The target is a recombinase from Acidithiobacillus: MRYLLDTCVLSELVKKHPDPRVVTWVDAREAVGFLSVLTLGELQKGVAKLVDGDKRAMLQDWIDVDLRARFVGRILPVNEHIASAWGGITGAAEQRGEKLPAIDSLLAATALVHHLTVATRNIVDLQRCQVPVVDPWEQI

The starting binder is an antibody Fv: VH: QVQLVQSGAEVKKPGSSVKVSCKASGYSSTVFDISWVRQAPGQGLEWIGGIYLARDKINYNAKFQGRVTITVDKSTTTAYMELSSLRSEDTAVYFCARGIFLFLHFGFRVWGQGTTVTVSS VL: DIQMTQSPSSLSASVGDRVTITCKASQSIEDDLAWYQQKPGKAPKFLIYADDVRPSGVPDRFSGSGSGTDFTLTISSLQPEDFATYFCQQSKRYPSTFGQGTKLEIK

Predicted starting complex, target first:
């Protein structure tokens, strides 16, 4: 099974005291993890909000080198196919009377186009997009 | 789960070379990091060196630089450690090990089973 | 090179005892310290990282503490399966170095 890793999963890994369940879950799935370009953007935003110092420099280096190298070929753009799928998802949700958050629905569209399961703690918002979801914090 | 499986035990004569393999199994990835550690009989652990493909770097313990070469075959996800000009004090169990994927903190979570290298005349 | 010195080199203890092993670095390594457990004939087992964090699957009787140069591994209630040799390791600076080990024997 292949996974689209949400920002909260990656953010957990860079904490001083990350949840061991998340660490173990991600480590076991090294070869089947995918990222959205949106996730890179959110991680970059998080780094840009930090004050200058060793922590900011270390996390910037982690994004620029480790993350990019290890996900070569597995960082997914928001392209025409994904944009079209997103329109379908959000349009169908609005017919049901639901408004979906833009970033979550774009992740869902990415997951549908690429046949991925979204790995996130934000289960409810992603389930409303009717995509397969797993919560690494609730794995034994 | 990711496992590291090493080649079998070797008996070598002084002055020869040994090449130990370490295959990562249970997943496929073109980018991984492997370190090598040895343990002489009744002794502690000694870091030999490591290869860090994400950073295109190889680091050697200076004690072994000039005698040790670490390489990787990406197509088979196999790392190799070759130690040349063997001496009796190179008799040890040789381990490969790797850290946690995407982890900023140091630590070898996965270890190979070890390869016993005996150097005797 | 950063020298890692463990104390004691060996100790004997009974099941249920609290044991403490120390590791001293010759210069500051901040909190970049790992602990390993090794049983005879086996590869080392990852026990503690970042000085005080347990990986998934490590019993909570194991704890680490310290920073800078002085570090401690504590086993709060010793179990029969805990007899082993324990190593600390730094990787703050190359070459990575290990302590000489502490052999824990059950009385």
């Amino acid at each position: 099974m292949r996974y689209l890793l949400d920002t909260c999963v990656l953010s957990e890994l860079v904490k001083k005291h990350p949840d061991p369940r998340v660490v173990t879950w991600v480590d076991a799935r090294e070869a089947v993890g995918f990222l959205s370009v949106l996730t890179l953007g959110e991680l970059q935003k998080g780094v840009a909000k930090l004050v200058d110092g060793d922590k900011r420099a270390m996390l910037q280096d982690w994004i620029d080198v480790d993350l990019r190298a290890r996900f070569v070929g597995r960082i997914l753009p928001v392209n025409e196919h994904i944009a079209s799928a997103w329109g379908g998802i959000t349009g169908a949700a609005e017919q049901r009377g639901e408004k979906l958050p833009a970033i979550d629905s774009l992740l869902a569209a990415t997951a549908l186009v690429h046949h991925l399961t979204v790995a996130t703690r934000n289960i409810v918002d992603l389930q409303r997009c009717q995509v397969p979801v797993v919560d690494p914090w609730e794995q034994i | 789960q990711v496992q590291l499986v090493q080649s079998g035990a070797e008996v070598k004569k002084p002055g020869s070379s040994v090449k130990v393999s370490c295959k990562a199994s249970g997943y496929s990835s073109t980018v991984f990091d492997i370190s090598w550690v040895r343990q002489a009989p009744g002794q502690g652990l000694e870091w030999i060196g490591g290869i860090y493909l994400a950073r295109d770097k190889i680091n050697y313990n200076a004690k072994f630089q000039g005698r040790v070469t670490i390489t990787v075959d990406k197509s088979t996800t196999t790392a190799y450690m070759e130690l040349s000009s063997l001496r009796s004090e190179d008799t040890a169990v040789y381990f490969c090990a790797r850290g946690i994927f995407l982890f900023l903190h140091f630590g070898f979570r996965v270890w190979g089973q070890g390869t016993t290298v005996t150097v005797s005349s | 090179d950063i020298q890692m010195t463990q104390s004691p080199s060996s100790l004997s203890a009974s099941v249920g005892d609290r044991v403490t092993i120390t590791c001293k670095a010759s210069q500051s390594i901040e909190d970049d310290l790992a602990w390993y457990q090794q049983k005879p004939g086996k590869a080392p087992k990852f026990l503690i990282y970042a000085d005080d964090v347990r990986p998934s699957g490590v019993p909570d009787r194991f704890s680490g503490s310290g920073s800078g140069t002085d570090f401690t591994l504590t086993i709060s209630s010793l179990q029969p399966e805990d007899f082993a040799t324990y190593f600390c390791q730094q990787s703050k600076r190359y070459p990575s170095t290990f302590g000489q080990g502490t052999k824990l024997e059950i009385k």

The site is mostly helical, with hydrophobic residues such as L13, V14, W62 and F71 among charged ones such as K16, D27, E30, D61, D66 and R70. Binder residues always carry VH or VL, numbered sequentially along each chain, and residues without a prefix are the target's. All structures and outcomes here are model predictions, not experimental results. Each trial modifies the parent sequence, the best design so far.

Trial 1. What is the expected affinity change for VL D31Q with VL V53K?

Prediction: A decrease. VL D31 forms a salt bridge with K16, which glutamine cannot, and VL V53 rests against H17. The variant has no reliable pose, but a shift toward positive charge plausibly suits this lysine-bearing loop poorly.

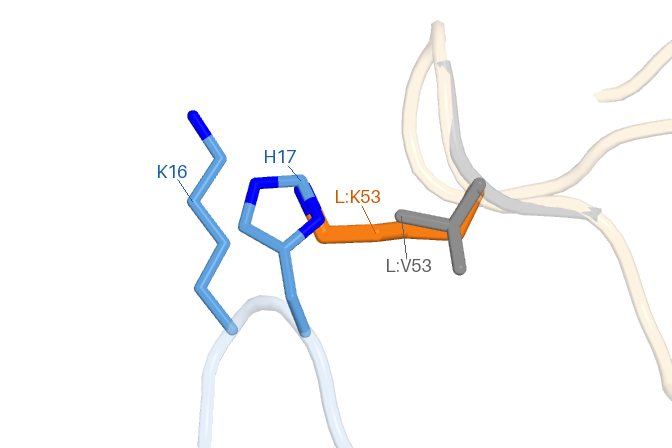
VL V53K overlaid on the parent's pose near K16 and H17, with the old side chain gray, the new orange and target residues blue. Throughout, dashed lines are the polar contacts of just the one model drawn; some don't hold up in repeat predictions, and the text doesn't count them.

Trial 2. Are VH D33Y and VH L102K bad news for binding?

Prediction: Yes, modelled binding suffers greatly. In the parent, VH D33 pairs with R70, while VH L102 in CDR-H3 nestles against L13, L67 and F71. The new arrangement is uncertain, though putting a charge among those hydrophobic residues is probably costly.

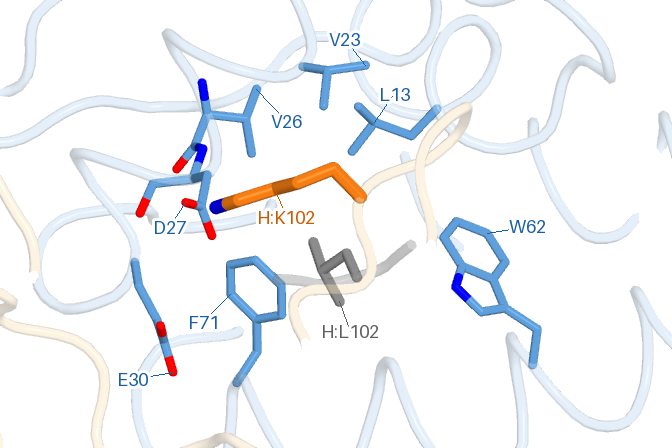
VH L102K overlaid on the parent's pose near L13, W62 and F71.

Trial 3. Is a variant with VH F32H, VH F101R, VH H105W and VL D52T worth synthesizing for tighter binding?

Prediction: No, it is expected to bind worse. VH F101 lies against V26, F71 and R70, whose charge might repel an arginine, and VH H105 hydrogen-bonds to the K15 backbone. The other two positions only graze the target. Without a dependable pose, the cause stays open.

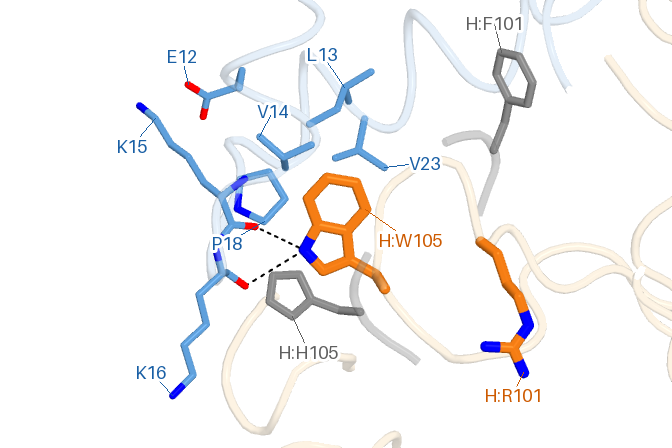
VH H105W and VH F101R, shown with K15, K16, P18 and V23.

Trial 4. What do VH V31N, VH F101T, VH F103T and VH L104F do to the strength of the complex?

Prediction: They strengthen the modelled complex greatly, and this becomes the parent sequence. VH T101 trades aromatic packing for hydrogen bonds to D27 and R70, which seems to suit these charged neighbours. VH F104 keeps leucine's contacts with V14 and W62, and its larger ring also reaches M58 and L59.

VH T103 keeps V23 and exchanges P18 for L13, while VH N31 touches R70 as well as A69. The gain comes despite losing the salt bridge from VH D33 to R70, and no single substitution can claim it.

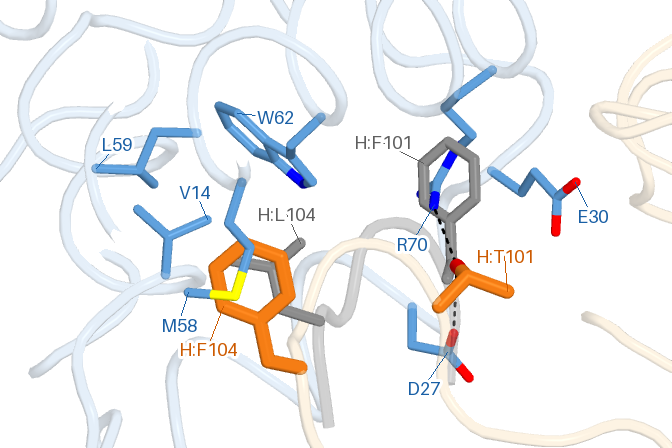
VH F101T and VH L104F, shown with D27, R70, M58, L59 and W62.

Trial 5. Would VH R55H, VH L102M, VH R109K and VL V53I make the antibody bind any differently from the parent sequence?

Prediction: Yes, far weaker binding is expected. VH R55 forms salt bridges with D61 and D66, which a shorter, mostly neutral histidine is unlikely to keep. The milder changes affect VH L102 in its hydrophobic patch, VH R109 at D27 and VL V53 at P20. The variant's contacts cannot be assigned reliably.

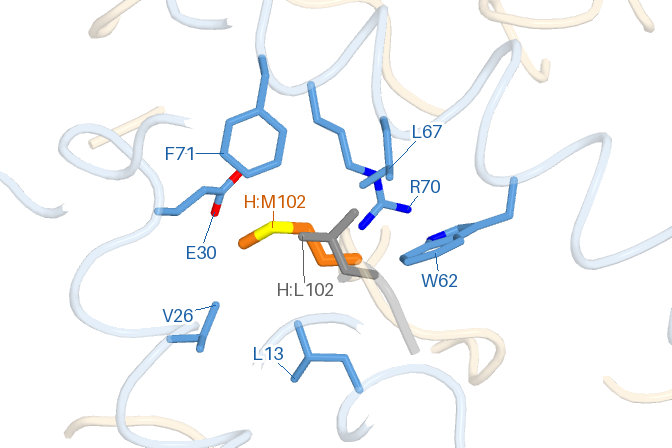
VH L102M, shown with L13, W62, L67 and F71.

Trial 6. Would VH G26P, VH T30R, VH L102V and VH R109S compromise the binder's hold?

Prediction: Yes, the computed hold is much weaker. Serine cannot reproduce the salt bridge from VH R109 to D27, and valine may fall short of L13 and F71. In CDR-H1, proline restricts a flexible backbone, and arginine replaces a threonine bonded to the A69 backbone. Any of these could matter, as no clear pose emerges.

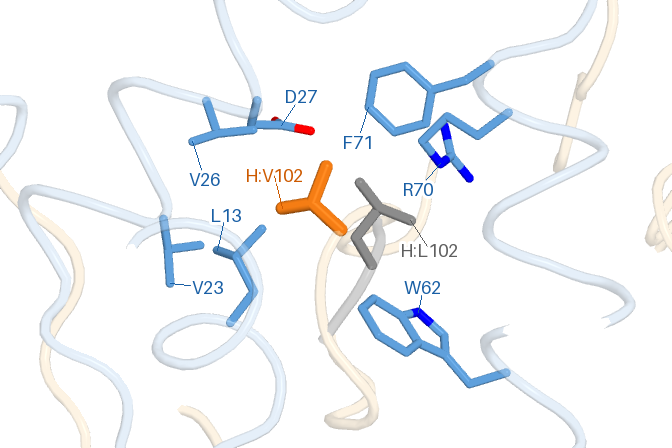
VH L102V, shown with L13, W62 and F71.

Trial 7. What affinity change is expected from VH G107V with VL Y94F?

Prediction: A large decrease. Neither position touches the target steadily before or after, so direct contacts do not explain it. Contacts with A28, E30 and V72 disappear elsewhere, and VH R98 comes near the like-charged R70. Perhaps CDR-H3 needs its glycine to keep its shape.

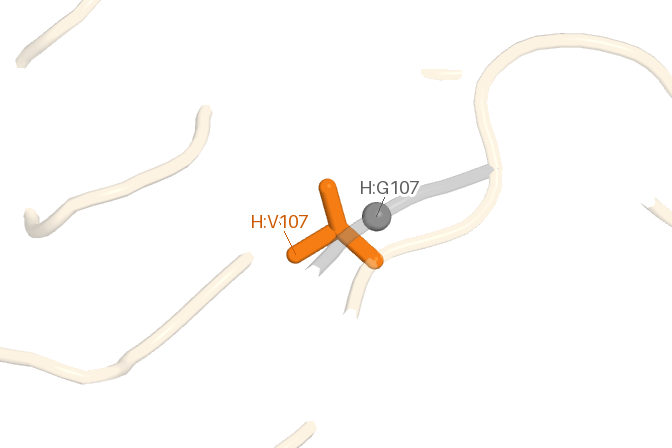
VH G107V, with no target residue close enough to draw.

Trial 8. Are VH S28I, VH R98K, VH R109H and VL V53I bad news for binding?

Prediction: No, good news: modelled binding rises, and this becomes the parent sequence. The salt bridge from VH position 98 moves from E30 to D27, while VH H109 holds D27 by a hydrogen bond in place of a salt bridge. VL I53 touches H17 where valine touched P20.

VH I28 gives up serine's contact with E30, but neighbouring VH Y27 gains backbone hydrogen bonds to E30 and A31. The benefit may lie in this joint rearrangement.

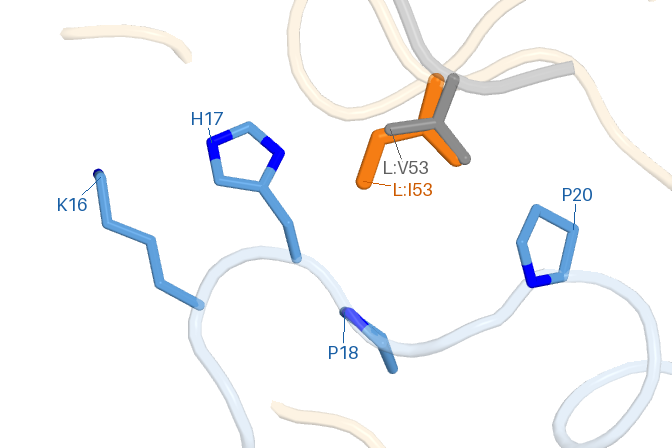
VL V53I, shown with H17, P18 and P20.

Trial 9. Is a variant with VH N31W, VH R55Y, VH F104V and VL I53S worth making for tighter binding?

Prediction: No, it is expected to bind far worse. The substitutions remove the asparagine bonded to A69, the charge facing D61 and D66, the ring against L59 and W62, and the isoleucine beside H17. The variant cannot be placed with confidence, and several losses probably add up.

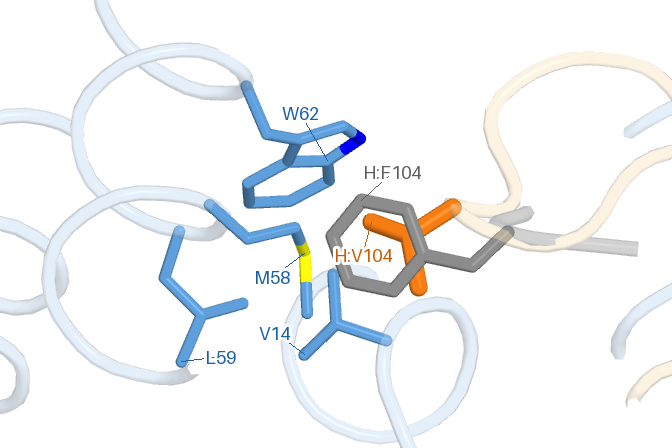
VH F104V, shown with V14, M58, L59 and W62.

Trial 10. What do VH Y27F, VH I28Y, VH A54Q and VH L102V do to the strength of the complex?

Prediction: They weaken the modelled complex greatly, leaving its pose uncertain. In the parent, VH Y27 lies along R29, A31 and V32, while VH I28 and VH A54 only brush the target. Every replacement of VH L102 has accompanied a large drop, suggesting a close fit against L13 and F71, though none is tested alone.

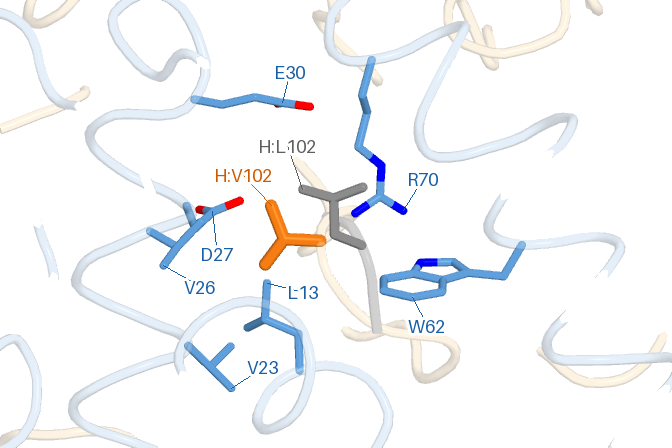
VH L102V, shown with L13, V26, W62 and R70.

Trial 11. Would VH T103A, VH F104P, VH H105D and VL I53A change how tightly the antibody binds?

Prediction: Yes, it is expected to bind far more weakly. VH P104 loses the ring's whole hydrophobic patch, and VH D105 loses histidine's contacts with P18 and the K16 backbone. Both alanines only skim the surface. These smaller side chains apparently leave too much of the site uncovered.

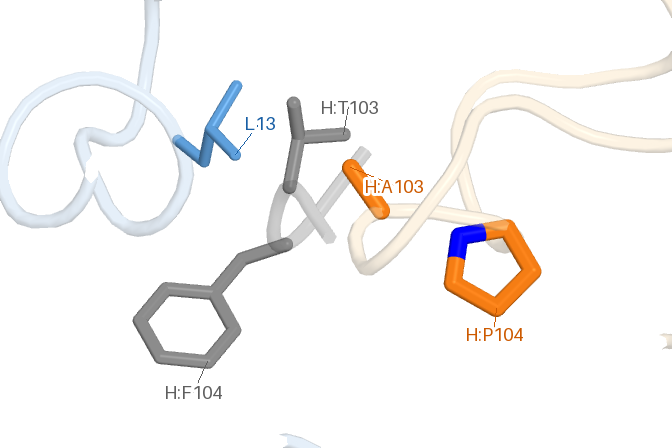
VH F104P and VH T103A, shown with L13, with the parent overlaid on the new pose.

Trial 12. Would VH Y27I and VH F104Y compromise the binder's hold?

Prediction: Yes, the computed hold weakens sharply. VH I27 still touches R29, A31 and V32 but lacks the backbone hydrogen bonds to E30 and A31. VH Y104 keeps V14 and M58 but loses L59 and W62, perhaps because its hydroxyl fits poorly in a nonpolar patch.

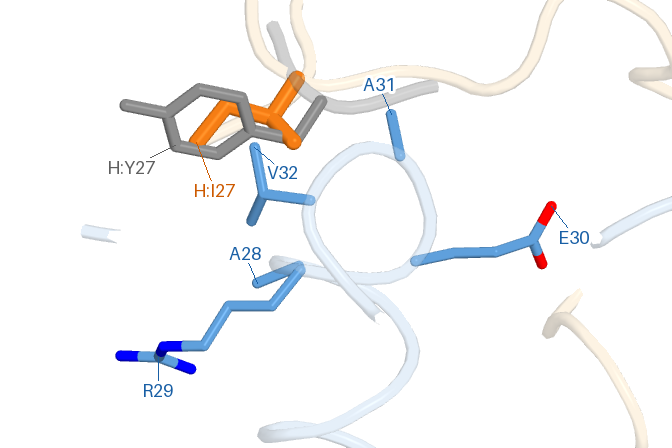
VH Y27I, shown with R29, E30, A31 and V32.

Trial 13. What is the expected affinity change for VH Y27F, VH N31R, VH D33E and VL Y49R?

Prediction: A large decrease. VH F27 retains only a faint contact with A31, VH R31 loses the hydrogen bond to A69, and VL R49 loses a marginal touch on V23. VH E33 no longer pairs with R70, so keeping a charge does not guarantee keeping its salt bridge.

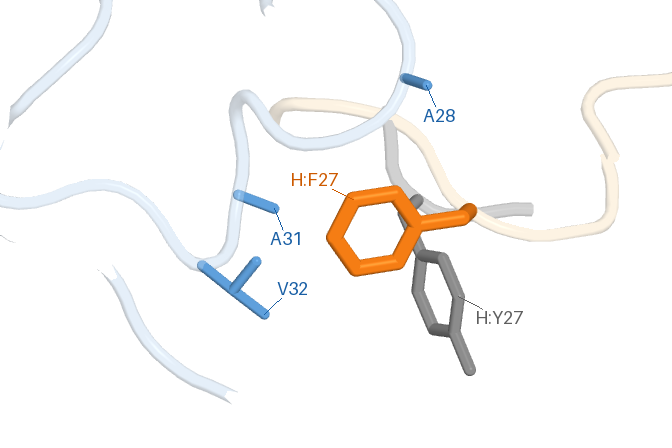
VH Y27F near A28, A31 and V32, with the parent overlaid on the new pose.

Trial 14. Are VH F104V and VL Y49F bad news for binding?

Prediction: Yes, modelled binding suffers greatly. VL F49 meets V23 more fully than tyrosine does, but VH V104 loses L59 and W62. Tyrosine and proline at VH position 104 lose those partners too, which points to phenylalanine's particular fit without isolating it.

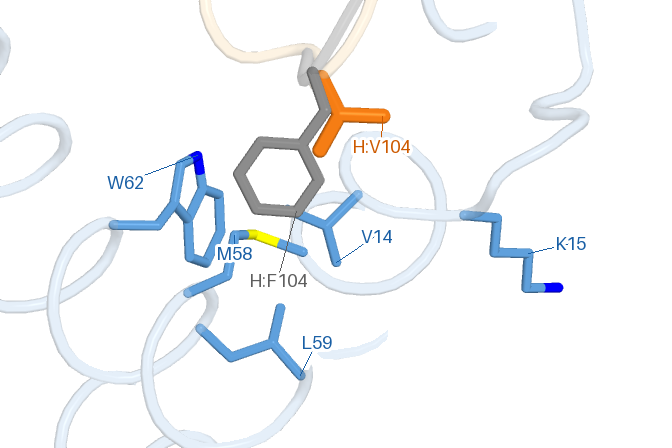
VH F104V, shown with V14, M58, L59 and W62.

Trial 15. Is a variant with VH N31S, VH R55L, VH T103E and VL I53L worth synthesizing for tighter binding?

Prediction: No, far weaker binding is expected. VH L55 cannot form salt bridges with D61 and D66, and VH E103 puts a charge where threonine meets the nonpolar L13 and V23. These seem likelier causes than the gentler changes beside A69 and H17, but there is no trustworthy pose to check.

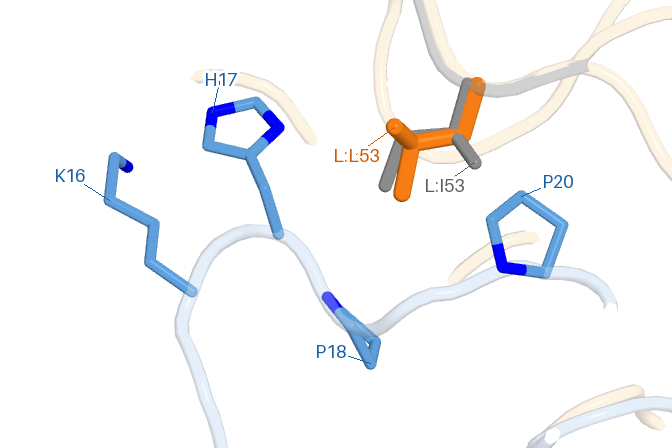
VL I53L overlaid on the parent's pose near H17 and P20.

Trial 16. What do VH I100P and VH F106K do to the strength of the complex?

Prediction: They strengthen the modelled complex, and this becomes the parent sequence. VH P100 settles against V23, which isoleucine only grazes, while VH position 106 has no steady target contact either way. Nearby, VH T101 gains V26, and VH L102 gains packing against W62 and D66. Proline may hold CDR-H3 in a favourable shape, though the lysine could also contribute.

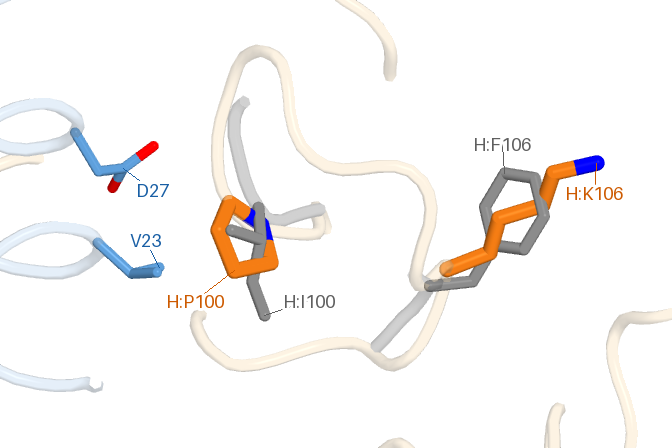
VH I100P and VH F106K, shown with V23 and D27.

Trial 17. Would VH P100F, VH T103I, VH H109D and VL S96L make the antibody bind any differently from the parent sequence?

Prediction: Yes, it is expected to bind far more weakly. VH D109 replaces a hydrogen bond to D27 with a nearby negative charge, a likely source of repulsion. VH F100 keeps V23 and adds D27 but gives up proline's rigidity. VH I103 keeps threonine's partners, and VL position 96 stays out of steady contact.

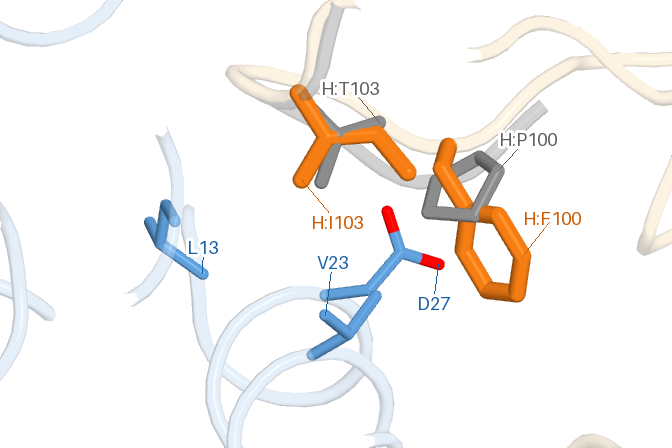
VH T103I and VH P100F, shown with L13, V23 and D27.

The best design, predicted to bind far better than the start, carries the substitutions of trials 4, 8 and 16: VH: QVQLVQSGAEVKKPGSSVKVSCKASGYISTNFDISWVRQAPGQGLEWIGGIYLARDKINYNAKFQGRVTITVDKSTTTAYMELSSLRSEDTAVYFCAKGPTLTFHKGFHVWGQGTTVTVSS VL: DIQMTQSPSSLSASVGDRVTITCKASQSIEDDLAWYQQKPGKAPKFLIYADDIRPSGVPDRFSGSGSGTDFTLTISSLQPEDFATYFCQQSKRYPSTFGQGTKLEIK

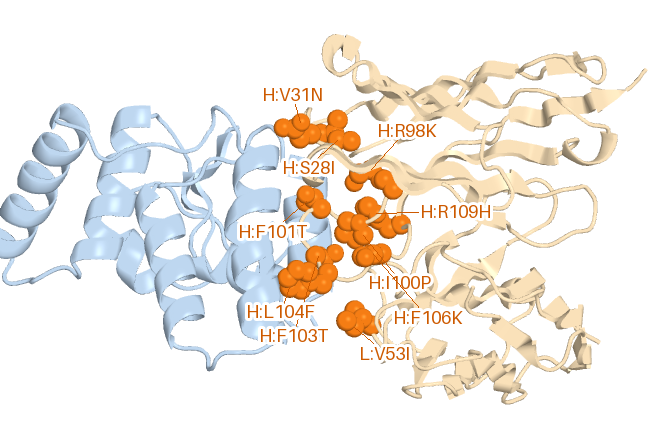
The final complex, with the target pale blue, the binder pale orange and side chains that differ from the start as orange spheres.

The predictions favour a hydrophobic centre in CDR-H3, with leucine at VH 102 against L13, W62, L67 and F71, and phenylalanine at VH 104 across V14, M58, L59 and W62. Compact residues suit the positions alongside: VH P100 and VH T103 at V23, and VH T101 hydrogen-bonding among D27, E30 and R70.

Around that centre, they favour complementary polar groups: VH R55 facing D61 and D66, VH K98 and VH H109 at D27, VH D33 at R70, and VH N31 and VH H105 bonding to the target's backbone. VH Y27 adds backbone pairing with E30 and A31.

They disfavour replacing either central hydrophobic residue, putting charge against L13, removing the positive charge at VH 55, placing an acid beside D27 and, possibly, losing VH G107. Because every trial changes several residues, each preference for a single position remains an inference.